The target was thioredoxin from Brevibacillus.

Target sequence: MKEYVTLEELEQALQAFPLCLILLTSKNCGVCEAVEQKLHTWLSKDQPLHPEEQQPHILEGFHVSKASIDKLPELSGRFLAFSGPTILIFAYGKEIYRQARFIHMQELTEALKQAKVMIE

Starting nanobody, numbered sequentially along the chain: QVQLQESGGGLVQAGGSLRLSCAASGSIGSIAHVGWYRQAPGKEREFVAAILPDGGTYYRDSVKGRFTISRDNAKNTVYLQMNSLKPEDTAVYYCAAVIQYKYRSLVYWGQGTQVTVSS

The predicted pose of the binder on its target:
């Protein structure tokens, strides 16, 4: 999972990748860490033990990234997001989905599926 | 569907004051965050101020102490009180709102209102 430390690089990524998921974090945020670990679990499940049973993971096709609101305070204004965790989904550089504070992982999986359908 | 309408812009001399309003209408869910942004000619749009559902406020450093954001929940309206205005505050001011529905939210933008500060 890429961590962006400048807004310019993050903006370039949003334009470069058809689908982006961004986790915005804040310091001293145990919920942010829990959400990040769940995302890492989804990314690591992309490594099947048996290649013949390979299944696309829920994050396939997404550029998955994170950025810290504390390290990059301008993120708050850019995204109108003032606390972590905030999950944003971008399609072709435009925000199509967000959740904040309490992340409902089942609703997130549905949003990820819908985003893939939208760009196909 | 939500519509945002800004008002209260105009021409004012440096040192003067204006109050902007952002009124929300339509199929309103729960309003999460409301923010003000501004864009001067030839420049990128920049954040000005925001107000959260719990009443917490955020300001761009260059406007802290001069601008105050507030909300009237009964009218679904957010205000930006702008005092001690400077020529560099000249811009089109936009409001934006994050509207929370069950497990997702959407961002809506207004059309903008012009603020011109003469020296």
């Amino acid at each position: 999972m890429k961590e962006y430390v400048t807004l310019e690089e993050l903006e370039q990524a949003l334009q470069a990748f058809p689908l982006c998921l961004i986790l915005l974090t804040s310091k001293n945020c145990g919920v942010c860490e829990a959400v990040e670990q769940k995302l890492h679990t989804w990314l690591s499940k992309d490594q099947p033990l048996h290649p013949e049973e390979q299944q696309p993971h829920i994050l396939e096709g997404f550029h998955v990234s994170k950025a810290s609101i504390d390290k990059l305070p301008e993120l708050s204004g850019r995204f109108l997001a003032f606390s972590g965790p905030t999950i944003l989904i971008f399609a072709y550089g435009k925000e199509i989905y967000r959740q904040a504070r309490f992340i409902h992982m089942q609703e997130l999986t549905e949003a990820l599926k819908q985003a893939k359908v939208m760009i196909e | 569907q939500v519509q945002l309408q800004e008002s209260g812009g105009g021409l004012v001399q440096a040192g003067g004051s204006l109050r902007l309003s952002c009124a929300a209408s339509g199929s309103i869910g729960s309003i999460a965050h409301v923010g003000w942004y501004r864009q001067a000619p030839g420049k990128e749009r920049e954040f000005v101020a925001a107000i959260l559902p719990d009443g917490g406020t955020y300001y761009r450093d260059s406007v802290k102490g001069r601008f105050t954001i507030s909300r009237d929940n009964a009218k679904n309206t957010v205000y930006l009180q702008m005092n001690s205005l400077k020529p560099e505050d000249t811009a089109v001011y936009y409001c934006a709102a994050v509207i929370q529905y069950k497990y997702r939210s959407l961002v809506y933008w207004g059309q903008g209102t012009q603020v011109t500060v003469s020296s």

All structures were modelled, and every verdict on binding is a prediction drawn from the modelled interface, not a measurement.

## Round 1: p.His33Leu

The change p.His33Leu, in the binder's CDR1, was predicted to be severely damaging. The histidine had rested against Leu80 and Phe82 in a target loop, whereas the leucine variant could not be placed reliably on the target. Although both neighbours are hydrophobic, the site may need a side chain capable of hydrogen bonding. The starting design remained the current lead.

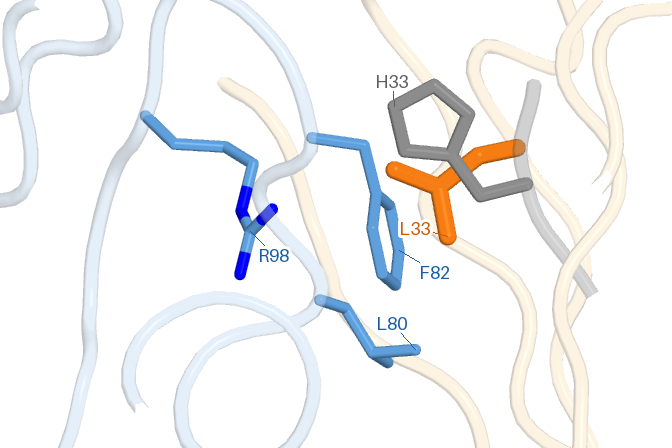
The p.His33Leu site with target Leu80, Phe82 and Arg98, showing the old side chain in gray, the new one in orange and target residues in blue. In every panel, a dashed line is a polar contact in that particular model; the text goes by what most predictions agree on, which may be fewer bonds.

## Round 2: p.Arg104Gly

With p.Arg104Gly in CDR3, predicted affinity decreased sharply. The arginine had lain against Tyr97 on a target strand, and no dependable binding arrangement emerged without it. Glycine removes the side chain and frees the backbone, so lost packing and a looser loop could both have contributed. The change was dropped.

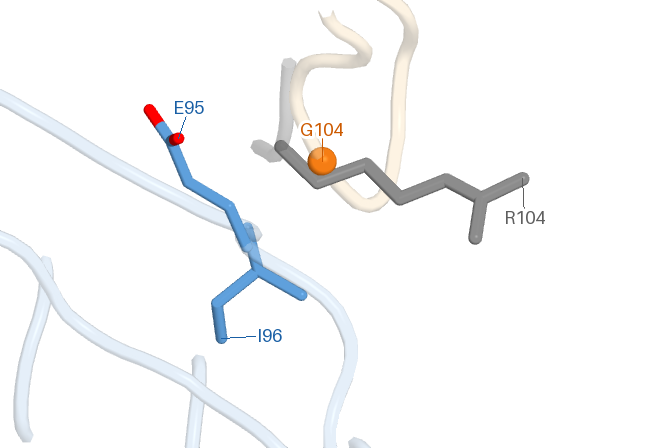
The p.Arg104Gly site with target Glu95 and Ile96, the old binder superimposed on the new pose.

## Round 3: p.Ser105Gln

The CDR3 change p.Ser105Gln was predicted to be highly beneficial. Serine and glutamine each packed against target Arg98 and formed a backbone-to-backbone hydrogen bond with it, so no new partner explained the gain. The longer glutamine may have covered the arginine more fully. This variant became the current lead.

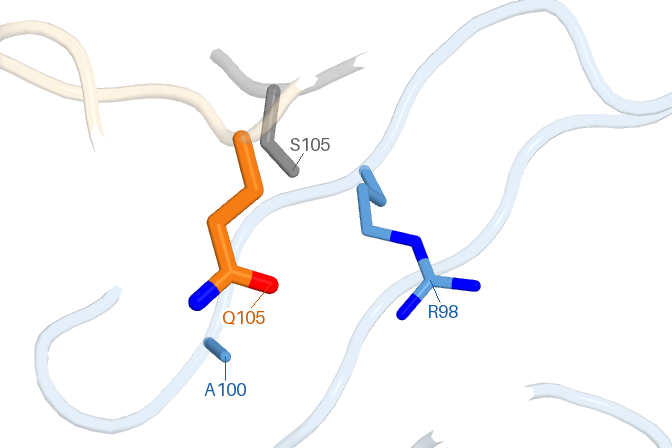
The p.Ser105Gln site with target Arg98 and Ala100.

## Round 4: p.Tyr103Val

A variant carrying p.Tyr103Val in CDR3 was predicted to bind more weakly. Valine still touched target His104 and Glu107, as tyrosine had. A short, branched side chain probably offered them less surface than a broad aromatic ring. The binder kept Tyr103.

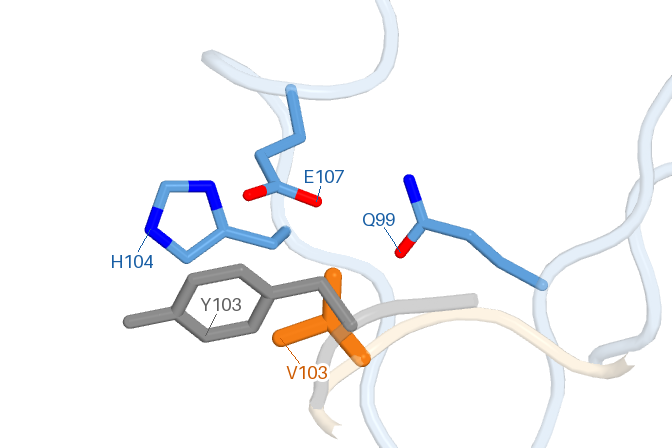
The p.Tyr103Val site with target Gln99, His104 and Glu107.

## Round 5: p.His33Asn and p.Val107Leu

Together, p.His33Asn in CDR1 and p.Val107Leu in CDR3 were predicted to be advantageous. In the current lead, His33 had hydrogen-bonded to the backbone of target Leu80 and packed against Leu80 and Phe82. The smaller, still polar asparagine preserved the interactions with Leu80 but gave up Phe82. At binder position 107, valine had touched target Arg98, while leucine reached Glu95 instead.

Elsewhere, binder Val98 gained contact with target Arg98, and binder Tyr37 lost contact with target Leu80. Neither change was tested alone, so the benefit belonged to the pair, and both were carried forward.

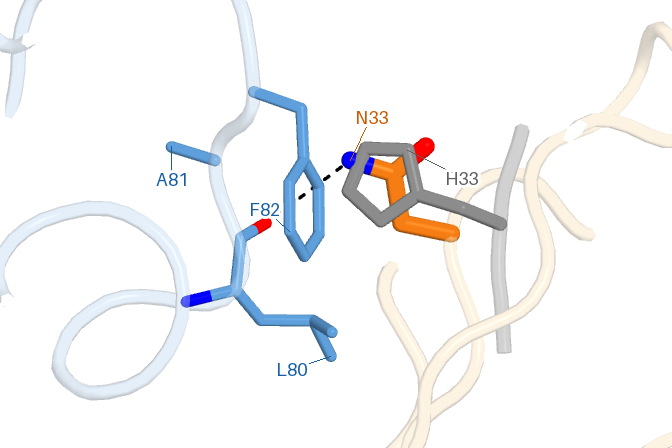
The p.His33Asn site with target Leu80, Ala81 and Phe82.

## Round 6: p.Leu52Met and p.Val98His

Combining p.Leu52Met in CDR2 with p.Val98His in CDR3 had a strongly negative predicted effect. Methionine met target Phe82, as leucine had. Histidine retained valine's packing against target Leu80 and Arg98 and added a hydrogen bond to Arg98, but binder Leu107 lost contact with target Glu95. The larger, polar ring may have disturbed a close fit, although the methionine could also have been responsible. Neither change was kept.

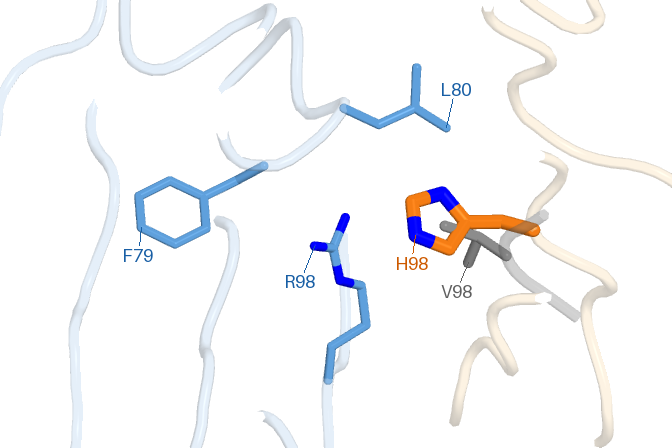
The p.Val98His site with target Phe79, Leu80 and Arg98.

## Round 7: p.Tyr58Phe

In CDR2, p.Tyr58Phe was predicted to be neutral. Either ring lay against target Phe82, suggesting that the tyrosine hydroxyl contributed little to this hydrophobic contact. The current lead retained Tyr58.

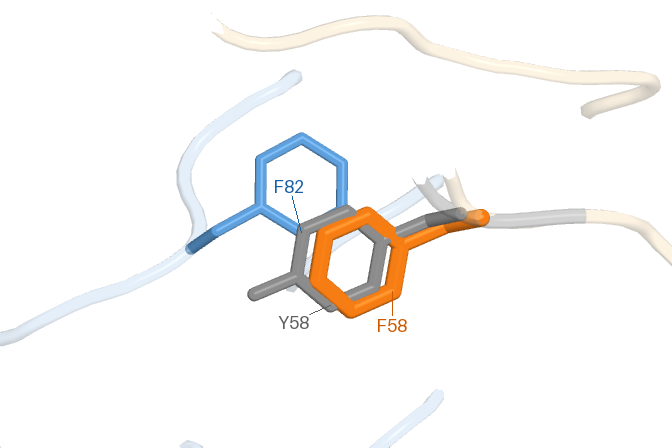
The p.Tyr58Phe site with target Phe82.

## Round 8: p.Tyr101Gly and p.Leu106Thr

The CDR3 changes p.Tyr101Gly and p.Leu106Thr left predicted affinity essentially unchanged. Neither tyrosine nor glycine at position 101 engaged the target consistently, and Leu106 had only grazed target Ile96, a contact that threonine did not maintain. Target Phe82 gained binder Asn33 as a partner and lost the framework residue Phe47. Both altered positions appeared peripheral to recognition, and the pair was not adopted.

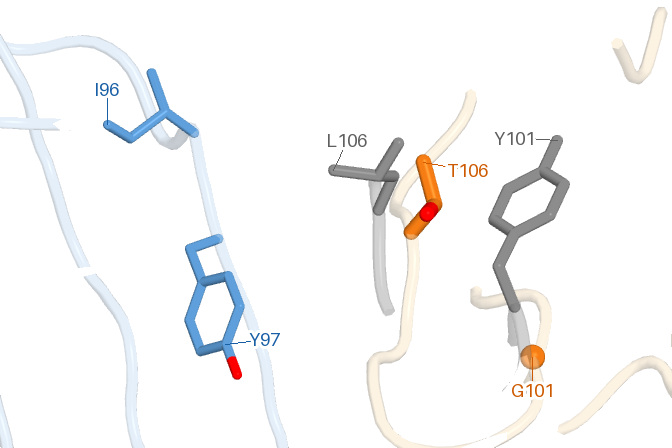
The p.Leu106Thr and p.Tyr101Gly sites with target Ile96 and Tyr97.

## Round 9: p.Ala50Tyr

The CDR2 change p.Ala50Tyr was predicted to be highly deleterious. Alanine had touched target Phe82, and tyrosine extended to Ser76 and Gly77 as well. Further contacts appeared between binder Asn33, Tyr37 and Gln105 and target Phe82, Leu80 and Ala100, respectively.

However, Asn33 lost its packing and its hydrogen bond with target Leu80, and binder Phe47 parted from target Phe82. The bulky ring seemed to act as a wedge, creating contacts at the expense of better ones. Alanine stayed.

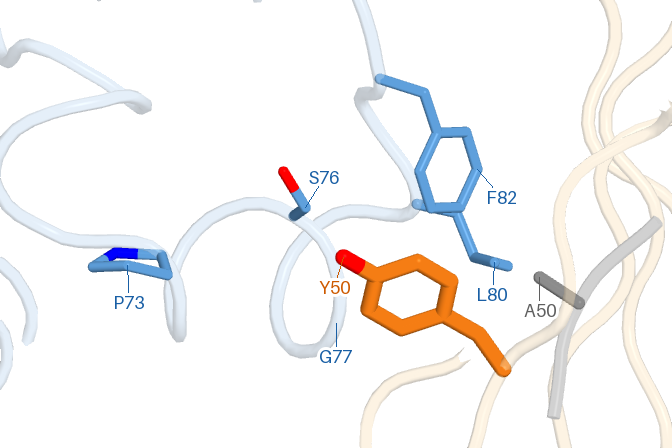
The p.Ala50Tyr site with target Pro73, Ser76, Gly77, Leu80 and Phe82.

## Round 10: p.Val98Tyr and p.Tyr103Thr

With p.Val98Tyr and p.Tyr103Thr, both in CDR3, the nanobody was predicted to bind far more weakly. The new Tyr98 kept valine's contacts with target Leu80 and Arg98, reached Glu95, and hydrogen-bonded to both charged residues. Meanwhile, binder Leu107 lost target Glu95, and Thr103 held target Glu107 but lost His104.

Crowding at position 98 and reduced coverage at 103 would agree with rounds 6 and 4, but their shares could not be separated. The pair was discarded.

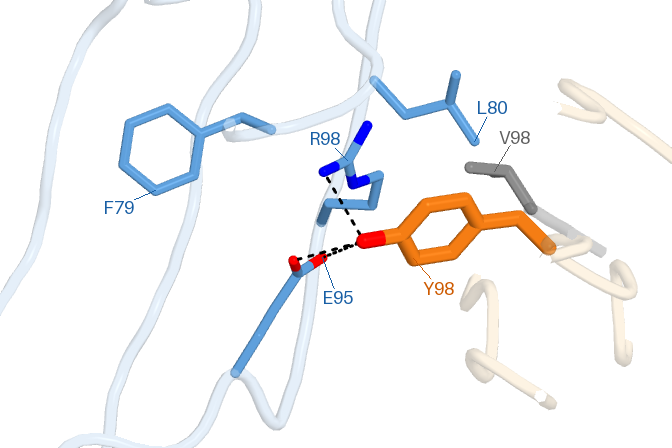
The p.Val98Tyr site with target Phe79, Leu80, Glu95 and Arg98.

## Round 11: p.Ala96Leu and p.Gln105Tyr

Predicted affinity decreased steeply when p.Ala96Leu and p.Gln105Tyr were introduced into CDR3. Leucine packed against target Leu80, which alanine had merely brushed. Tyrosine preserved glutamine's backbone hydrogen bond and packing with target Arg98 while spreading onto Gln99 and Ala100, and binder Leu107 gained contact with Arg98. These additions did not explain the loss, though either larger side chain might have introduced strain. The current lead stood.

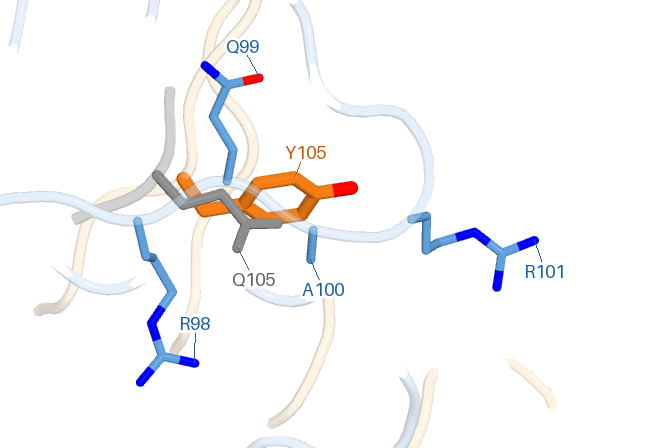
The p.Gln105Tyr site with target Arg98, Gln99, Ala100 and Arg101.

## Round 12: p.Ala50Trp

The predicted effect of p.Ala50Trp in CDR2 was strongly negative. Where alanine had sat against target Phe82, tryptophan yielded no trustworthy model of the complex. Taken with the tyrosine variant, this suggested room for a methyl group but not for a large aromatic ring. The change was rejected.

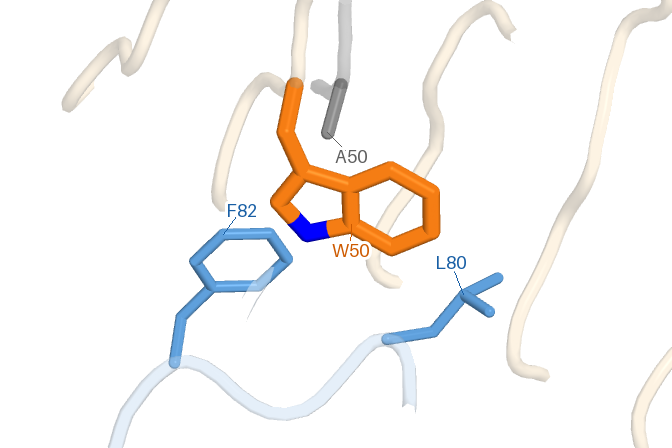
The p.Ala50Trp site with target Leu80 and Phe82.

## Round 13: p.Tyr58Thr

The CDR2 change p.Tyr58Thr was predicted to be tolerated, with no clear gain or loss. Threonine maintained tyrosine's contact with target Phe82, which binder Asn33 now also touched. Since tyrosine, phenylalanine and threonine fared alike, position 58 apparently did not require a ring. The current lead was unchanged.

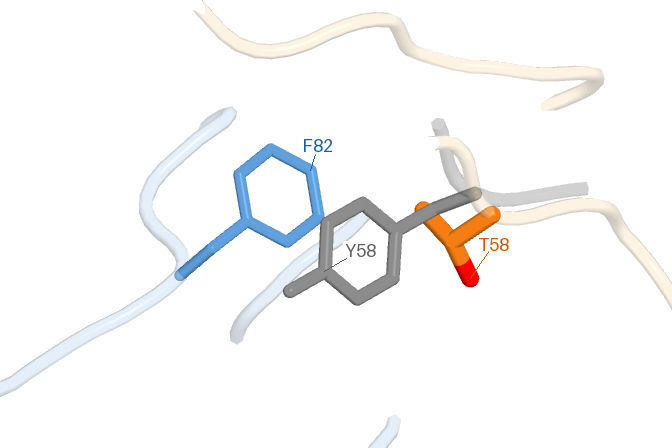
The p.Tyr58Thr site with target Phe82.

## Round 14: p.Leu107Tyr

In CDR3, p.Leu107Tyr was predicted to be very damaging. Tyrosine kept leucine's contact with target Glu95 and added Leu80, while binder Asn33 picked up target Phe82. The contacts offered no clear cause, but the rigid ring may have crowded the area around target Leu80, where binder Val98 already sat. Leucine was retained.

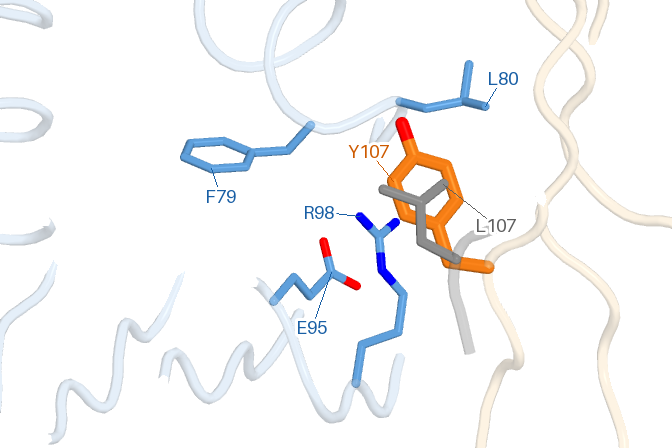
The p.Leu107Tyr site with target Phe79, Leu80, Glu95 and Arg98.

## Round 15: p.Leu52Tyr

Introducing p.Leu52Tyr into CDR2 decreased predicted affinity. Both side chains contacted target Phe82, which gained binder Asn33 and lost binder Phe47 as partners. The same exchange had accompanied a neutral outcome in round 8, so it was unlikely to be the whole cause. Leucine may simply have fitted the target ring better than the larger, more polar tyrosine, and it stayed in the current lead.

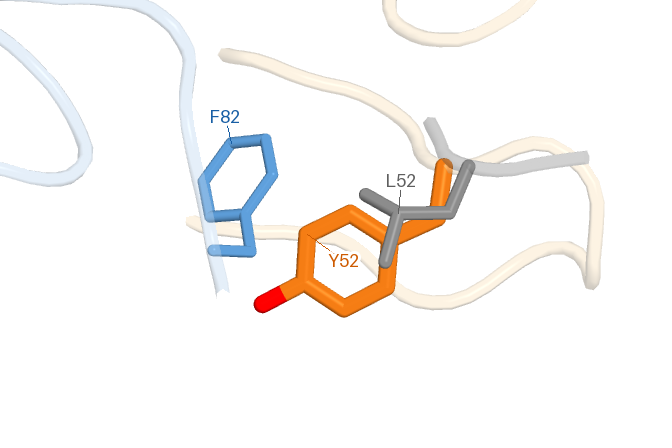
The p.Leu52Tyr site with target Phe82.

## Round 16: p.Arg104Tyr

The variant with p.Arg104Tyr in CDR3 was predicted to bind more tightly. Like arginine, tyrosine lay against target Tyr97. An aromatic ring may have given that residue a flatter, less mobile partner, consistent with the poor showing of glycine, which offered no side chain at all. The change was kept.

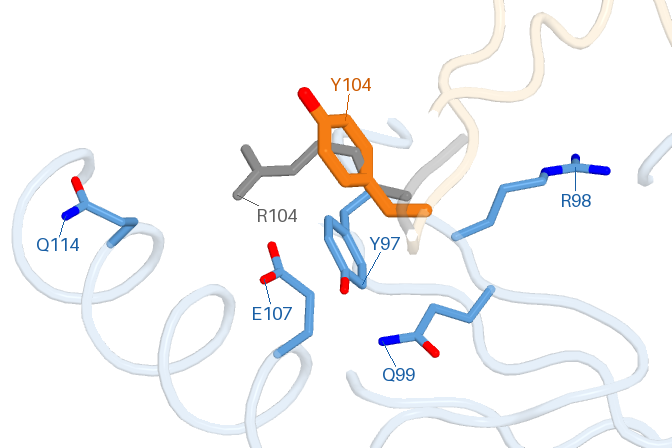
The p.Arg104Tyr site with target Tyr97, Arg98, Gln99, Glu107 and Gln114.

## What the predictions favored

The best design of the series carried p.His33Asn, p.Arg104Tyr, p.Ser105Gln and p.Val107Leu. Its interface was modelled with confidence, and it was predicted to bind far more tightly than the starting nanobody.

Final sequence: QVQLQESGGGLVQAGGSLRLSCAASGSIGSIANVGWYRQAPGKEREFVAAILPDGGTYYRDSVKGRFTISRDNAKNTVYLQMNSLKPEDTAVYYCAAVIQYKYYQLLYWGQGTQVTVSS

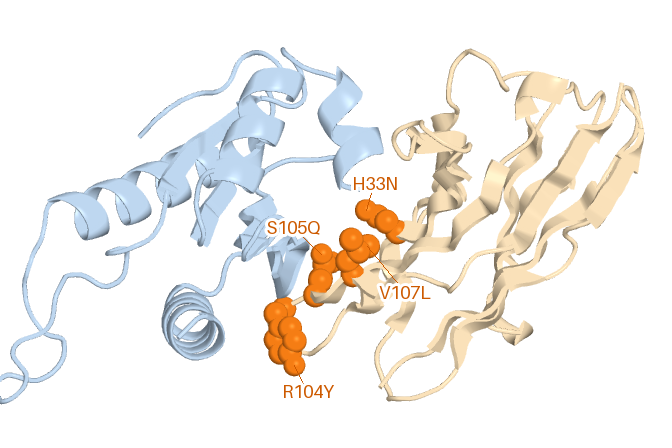
The whole final complex, with the target in pale blue, the binder in pale orange and side chains that differ from the start as orange spheres.

Around the target's Leu80 and Phe82, the predictions favored a polar hydrogen-bond partner at binder position 33, a small alanine at 50 and leucine at 52, while position 58 was more permissive. The binder's framework residues Tyr37 and Phe47, never varied, covered Gly77 in the adjoining target helix, with Tyr37 hydrogen-bonding to its backbone.

Along the target strand, the predictions favored binder Gln105 paired backbone to backbone with Arg98, and an aromatic Tyr104 against Tyr97. Binder Tyr103 supplied a broad surface for target His104 and Glu107. Aliphatic side chains appeared to suit binder position 98, against target Leu80 and Arg98, and position 107, against Glu95, although the evidence at 98 came only from paired changes.

The predictions argued against leucine at binder position 33, valine at 103, glycine at 104, and large aromatic rings at 50, 52 and 107. Extra contacts and hydrogen bonds often accompanied weaker predicted binding, so a close fit to existing partners seemed to matter more than reaching new ones.